Q: A tyrosine on one strand of the target sits among prolines, nonpolar side chains and scattered charges. What does that site want from a nanobody? The target is a KH domain-containing protein from unclassified Verrucomicrobiota, or possibly one domain of it.

Target sequence: MDTPTPTPVDPREVLQKMLDTLGIQTKVEPYTMDGAPLLHIATADPGRLIGRGGQTLNSLQFLLNRIVQRHNPDAPRIIVDCERYRERQRDDLIKEALQAAEKVRRWGEPVEIGPYSAFDRRTIHRHMERDPELEVVSEEGDEAGSKKMIVRLREKPPA

Starting nanobody: QVQLVESGGGLVQAGGTLKLSCAASGSFFFFYEMAWYRQAPGKQRELVASIDYDGSTNYADSVKGRFTISKDNAENTLYLRMNSLKPEDTAVYYCKATWKSYSSPTDYWGQGTQVTVSS

A: Every structure and change in binding here is a computed prediction, unconfirmed by measurement. Numbering runs sequentially along each chain, without an antibody scheme. Each variant is built on the best design so far, called the parent.

Q: Does binding survive F to W at position 30 of the binder intact?

A: No, it is predicted to weaken. In CDR1, F30 lies against the target's P8, V9, D10 and P11. Tryptophan loses V9, while the binder's F28 and Y102 lose target I78 and H40, respectively. The larger ring may shift the whole fit.

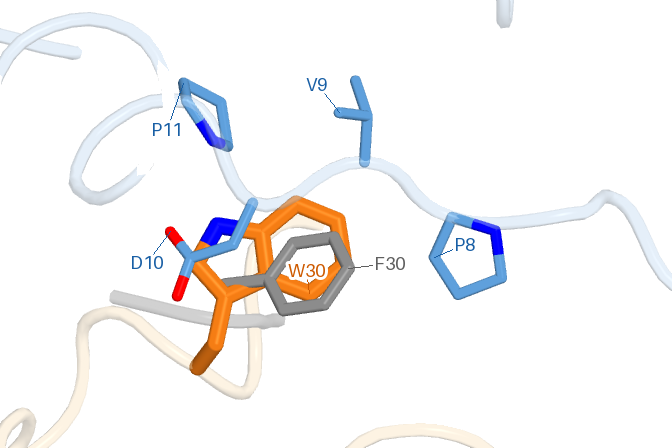
F to W at position 30 beside target P8 to P11, with the old side chain gray, the new one orange and target residues blue. These views use one predicted model apiece and draw its polar contacts as dashes; the text follows the consensus of the predictions, so the two can differ.

Q: Estimate whether F to H at position 31 improves, impairs or maintains binding.

A: It likely impairs binding severely. F31, also in CDR1, rests on the target's P11, P30 and L39, and with histidine the binder cannot be placed reliably. That nonpolar patch probably offers a polar ring little in return for shedding water.

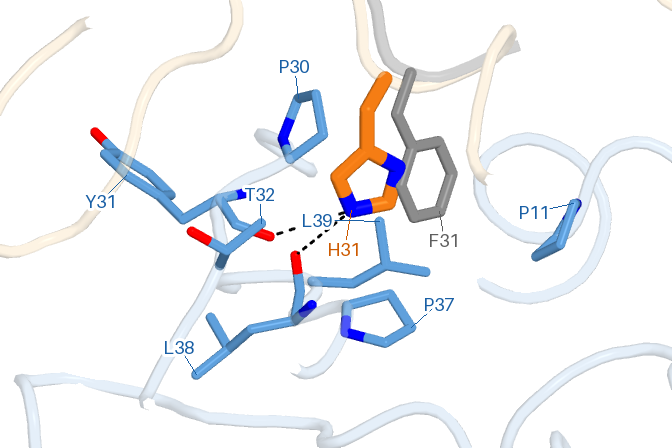
F to H at position 31, with target P11, P30, P37 and L39.

Q: True or false: D to N at position 52 with W to Q at position 99 would outperform the parent.

A: True, by prediction, and this becomes the parent. Position 52 in CDR2 has no lasting contact either way. In CDR3, W99 touches target Y31, T32 and P37 and hydrogen-bonds to the Y31 backbone. Glutamine keeps only T32, to which the binder's K100 gains a backbone hydrogen bond. The contacts do not readily explain the gain, and neither substitution can take sole credit.

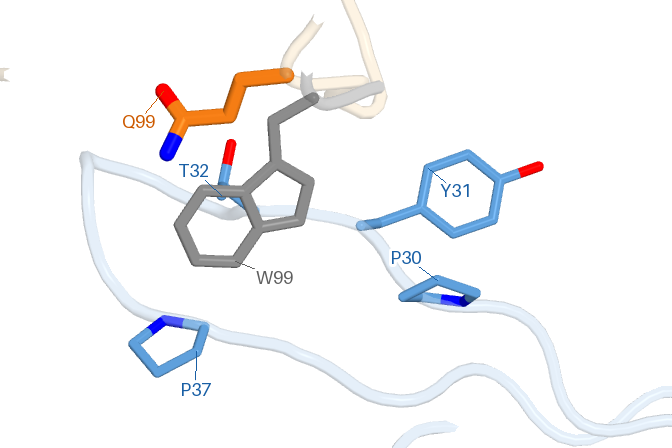
W to Q at position 99, with target Y31, T32 and P37.

Q: If the binder carried F to M at position 31, Y to P at position 102 and S to T at position 103, would binding get stronger?

A: No, it is expected to weaken greatly, with no dependable bound arrangement. The parent's Y102, in CDR3, lies against target Y31, M33, L38, H40, R84 and E87 and hydrogen-bonds to D81, while its neighbor S103 holds nothing steadily. Proline removes the aromatic ring and constrains the backbone, a plausible cause, but the binder's F31 ring disappears too.

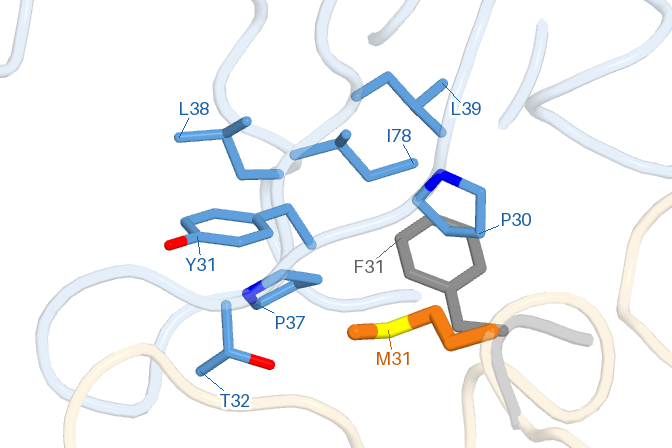
F to M at position 31, with target P30, P37, L39 and I78.

Q: Relative to the parent, does F to L at position 28 make a tighter or a looser binder?

A: Tighter, as modelled, and it is carried forward. This CDR1 phenylalanine touches target P37 and P76, whereas leucine touches only P37. A smaller nonpolar side chain may settle more easily here, though the contacts alone do not show why.

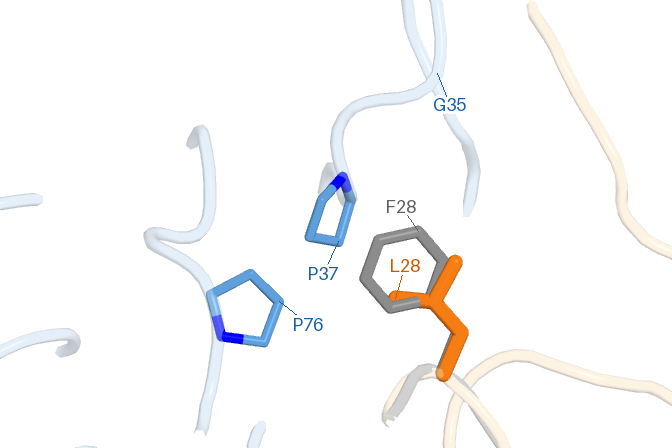
F to L at position 28, with target G35, P37 and P76.

Q: How does S to E at position 101 compare with the parent in affinity?

A: Its predicted affinity falls far short. In CDR3, S101 only grazes target Y31 and T32. Glutamate adds hydrogen bonds to T32 and the backbone of target D34, but the binder's K100 loses a bond to T32 and Y102 loses target E87. Bringing a carboxylate near the acidic D34 may cost more than the new bonds return.

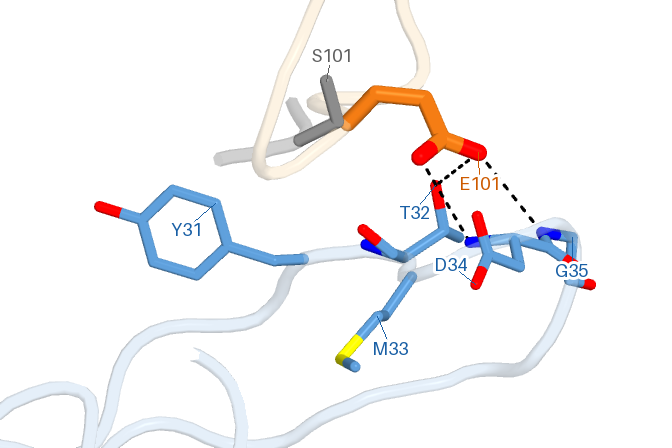
S to E at position 101, with target Y31, T32 and D34.

Q: Does binding survive Y to F at position 53 together with Y to D at position 102?

A: No, it is computed to weaken sharply. In CDR2, F53 retains the tyrosine's contacts with target R12, E29 and P30. D102 keeps target Y31 and M33 but gives up L38, H40, D81, R84 and E87. It forms a salt bridge with target R90, yet sits near the like charge of D34. Losing the ring at 102 seems the likelier cause.

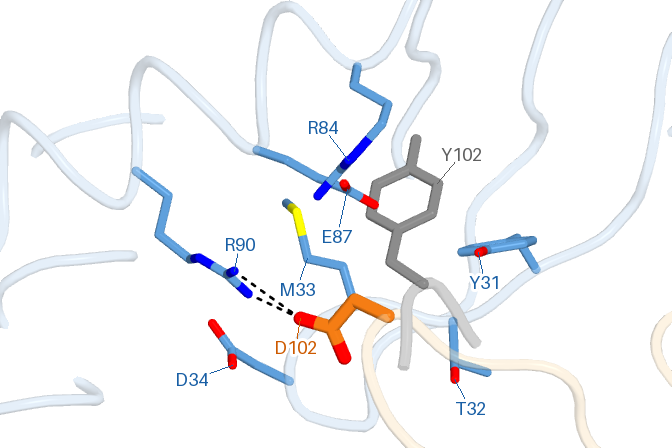
Y to D at position 102, with target Y31, M33, D34, R84 and R90.

Q: What is your estimate for D to S at position 54, S to T at position 101 and P to R at position 105 together?

A: They likely improve binding, and all three enter the parent. Before and after, position 54 in CDR2 just brushes target R12, position 101 skims target Y31 and T32, and position 105 in CDR3 has no stable partner. The binder's Y102 even loses a backbone hydrogen bond to target R84, so contacts leave the gain unexplained. A more positive binder might suit the site's acidic residues.

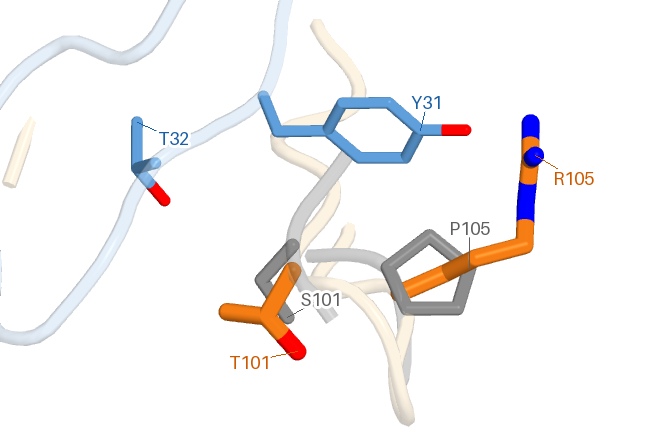
S to T at position 101 and P to R at position 105, with target Y31 and T32.

Q: True or false: F to I at position 31 with K to N at position 100 would beat the parent.

A: False, the two are predicted to tie, so the parent stays. Isoleucine keeps target P30 and P37 and adds Y31, but loses P11, L39 and I78, while the binder's F30 shifts toward P37 and I78. In CDR3, N100 loses a hydrogen bond to target T32 but preserves the main-chain pairing with it and the contact with Y31. Rearranged nonpolar contacts may offset the losses.

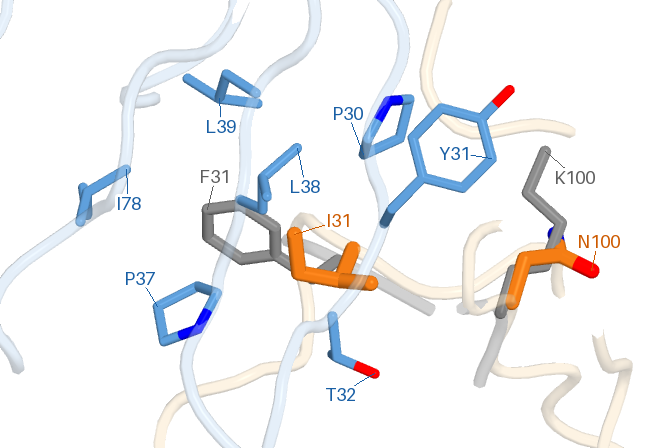
F to I at position 31 and K to N at position 100, with target P30, Y31, T32 and P37.

Q: Would Y to K at position 53 strengthen binding?

A: No, modelled binding weakens instead. The tyrosine spans target R12, E29 and P30, while lysine reaches only P30 and forms no salt bridge with E29. A flexible chain probably covers this surface less well than a flat ring, and its charge may be unwelcome near R12.

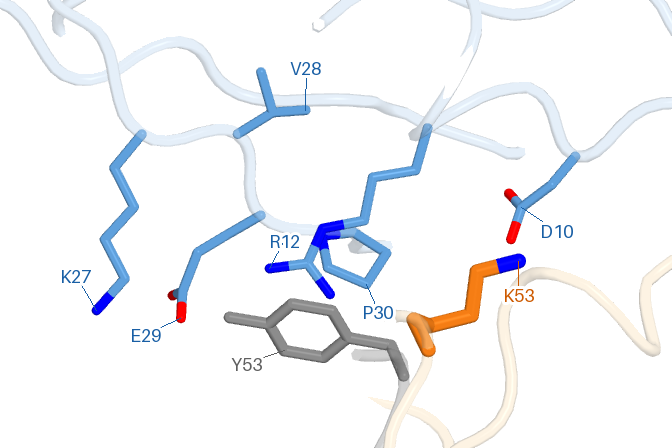
Y to K at position 53, with target R12, E29 and P30.

Q: Is the variant with F to Y at position 30, S to Q at position 54 and Y to V at position 102 tighter or looser?

A: Much looser, by prediction. Y30 hydrogen-bonds to target D10 but leaves P8, V9 and P11, and Q54 still hardly meets target R12. V102 retains only target Y31 and R84, with no hydroxyl to offer D81. Both CDR1 and CDR3 lose contact, so the blame cannot be assigned to one substitution.

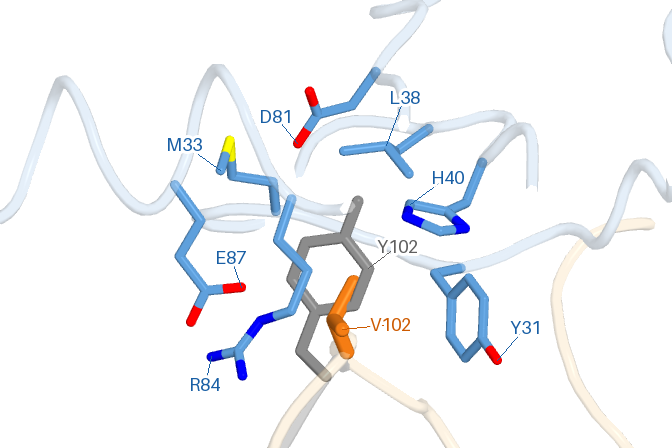
Y to V at position 102, with target Y31, M33, H40, D81 and R84.

Q: How does S to M at position 27 with K to T at position 100 compare with the parent?

A: It falls short in computed affinity. S27 in CDR1 touches target P76, whereas methionine finds no steady partner. T100 keeps target Y31 and the main-chain pairing with T32 but loses another hydrogen bond to T32, and the binder's F30 slips off target P8. Either substitution could be responsible.

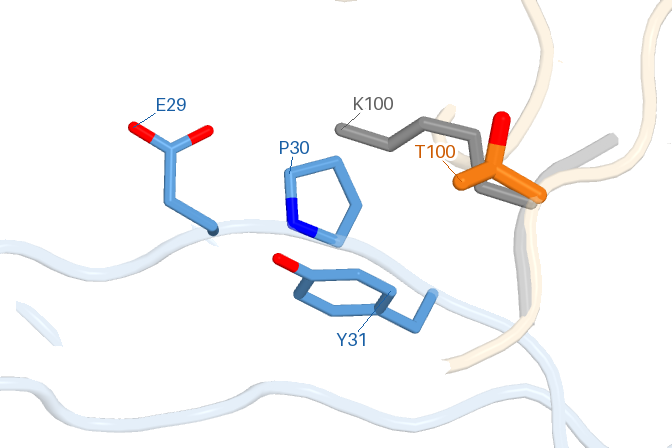
K to T at position 100, with target E29, P30 and Y31.

Q: Does binding survive Y to F at position 53 on its own?

A: Yes, it is predicted to stay intact, and the parent is retained. Phenylalanine covers target R12, E29 and P30 as tyrosine does, so the hydroxyl appears dispensable. Although the parent has since changed, this also points to aspartate at 102 as the trouble in the earlier pair.

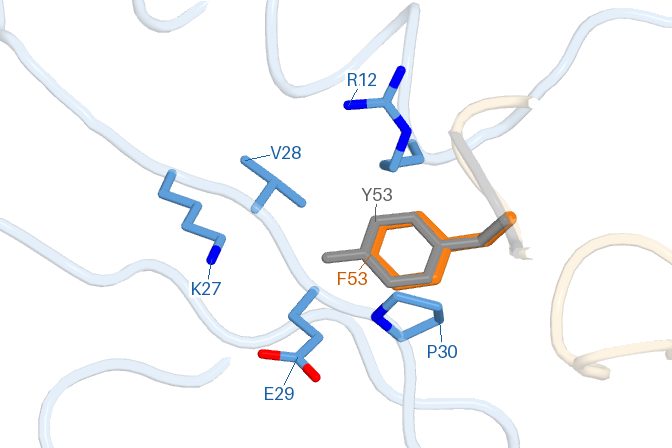
Y to F at position 53, with target R12, E29 and P30.

Q: Would you expect F to L at position 31 to improve, impair or maintain binding?

A: It likely maintains binding, without displacing the parent. Leucine holds target P30 and P37 but releases P11, L39 and I78, and the binder's F30 loses target P8 through D10. Taken with isoleucine and histidine, this suggests that nonpolar character matters more than a ring at 31.

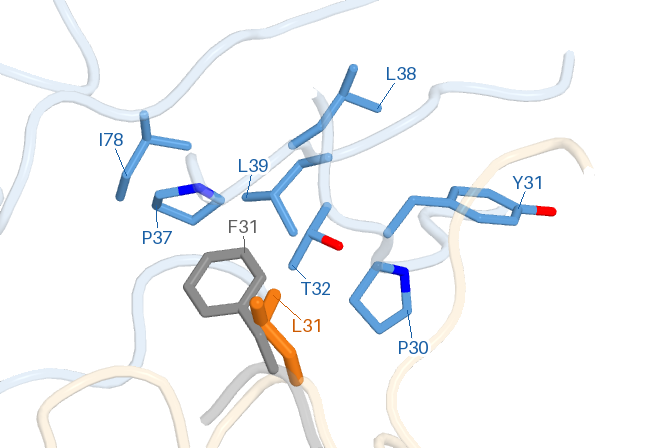
F to L at position 31, with target P30, P37, L39 and I78.

Q: True or false: F to L at position 30 would outperform the parent.

A: False, the prediction is a tie, and the parent stands. Leucine keeps only P11 from the target's P8 to P11 stretch. The binder's Y53 gains a backbone hydrogen bond to target R12, while F31 loses P11. Covering the whole stretch appears to be optional.

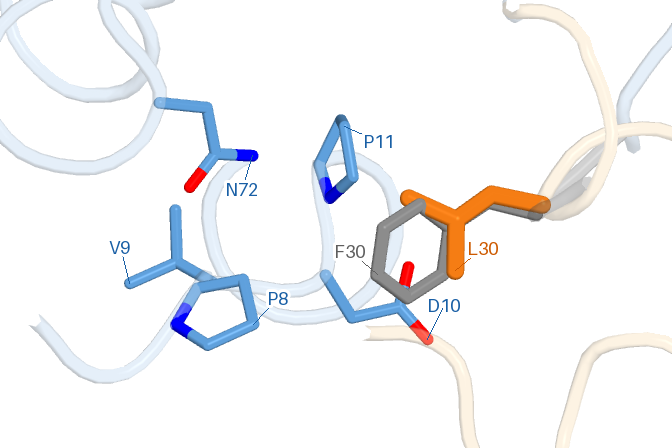
F to L at position 30, with target P8, V9, D10 and P11.

Q: If the binder carried Y to I at position 53, would it bind more strongly?

A: No, it is expected to bind more weakly. Like lysine, isoleucine touches target P30 but misses R12 and E29. The binder's F30 and F31 also lose target P8 and P11, respectively. Being nonpolar seems insufficient at 53 without the reach of an aromatic ring.

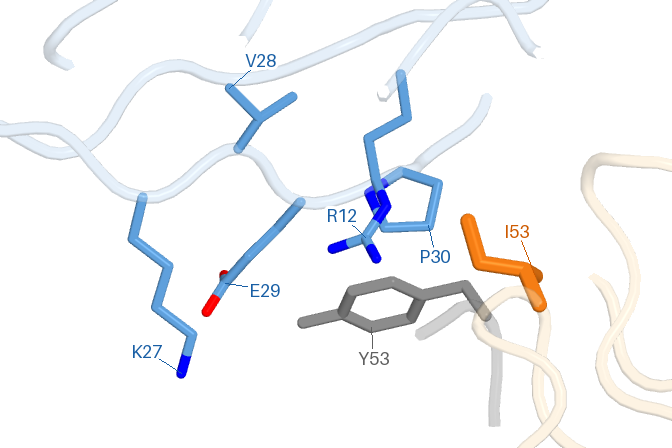
Y to I at position 53, with target R12, E29 and P30.

Q: Does Y to N at position 53 with Y to S at position 102 give a tighter or a looser binder?

A: Far looser, as computed, and no trustworthy placement emerges. Small polar side chains replace both the ring over target R12, E29 and P30 and the ring beside target Y31, M33 and L38. Both losses may contribute, but there are no new contacts to interpret.

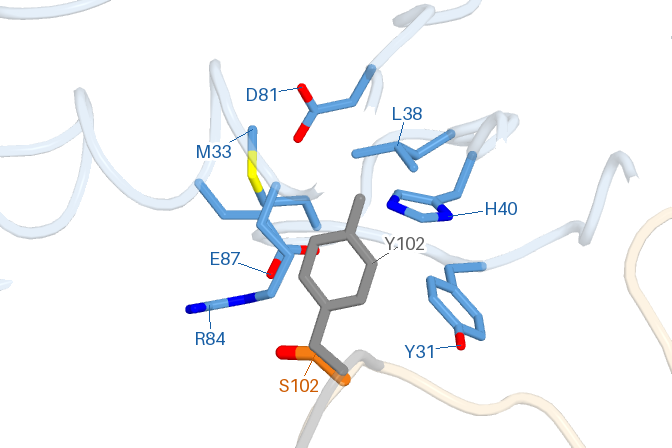
Y to S at position 102, with target Y31, M33, L38, H40 and D81.

Q: How does a variant with S to E at position 27, F to A at position 30 and Y to F at position 53 compare with the parent?

A: Its predicted affinity is far lower. E27 still touches target P76, and F53 keeps target R12, E29 and P30. A30, however, loses target P8, V9 and P11 and scarcely reaches D10. Since F53 alone is tolerated, suspicion falls on the tiny alanine, the new charge at 27, or both.

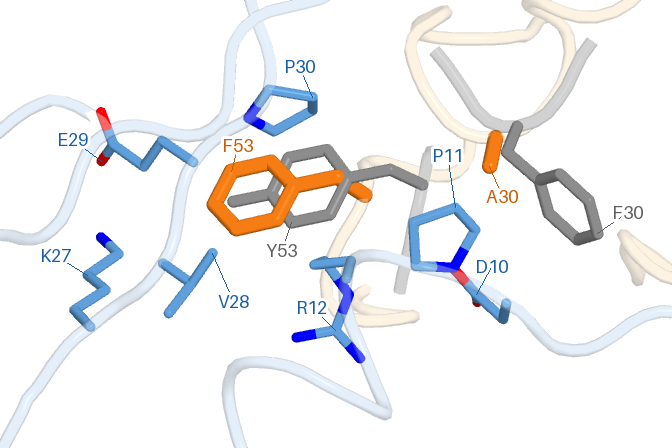
Y to F at position 53 and F to A at position 30, with target D10, P11, R12, E29 and P30.

Q: Which design is best overall?

A: The current parent, which is predicted to bind far better than the start, with moderate confidence in its interface. It carries F to L at position 28, D to N at 52, D to S at 54, W to Q at 99, S to T at 101 and P to R at 105.

Final sequence: QVQLVESGGGLVQAGGTLKLSCAASGSLFFFYEMAWYRQAPGKQRELVASINYSGSTNYADSVKGRFTISKDNAENTLYLRMNSLKPEDTAVYYCKATQKTYSSRTDYWGQGTQVTVSS

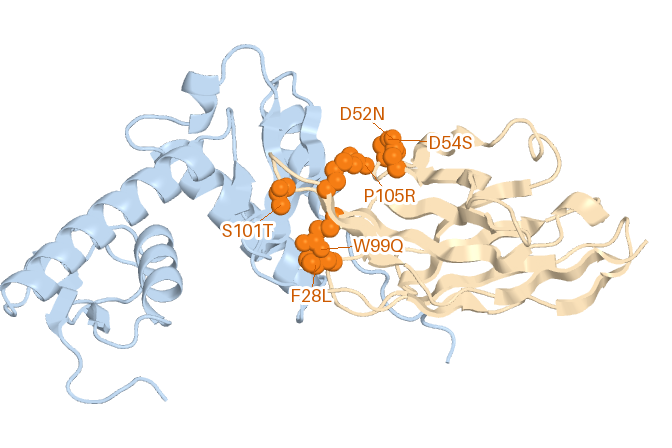
The whole final complex, with the target pale blue, the binder pale orange and side chains that differ from the start as orange spheres.

Q: So what does this target want from a binder?

A: The predictions favor tyrosine at 102, nestled among target Y31, M33, L38 and H40 and hydrogen-bonded to D81. Every variant replacing it fares far worse, though none changes it alone. Nearby, the backbone at binder position 100 pairs with target T32, which the binder's Q99 also hydrogen-bonds.

They also favor an aromatic ring at 53 and nonpolar CDR1 side chains against the target's prolines: leucine at 28, phenylalanine or leucine at 30, and phenylalanine, leucine or probably isoleucine at 31. The substitutions at 52, 54, 99, 101 and 105 are supported only in their groups. The predictions disfavor tryptophan at 30, histidine at 31, lysine or isoleucine at 53, and acidic side chains at 101 or 102 near target D34, even when these bring new hydrogen bonds or a salt bridge.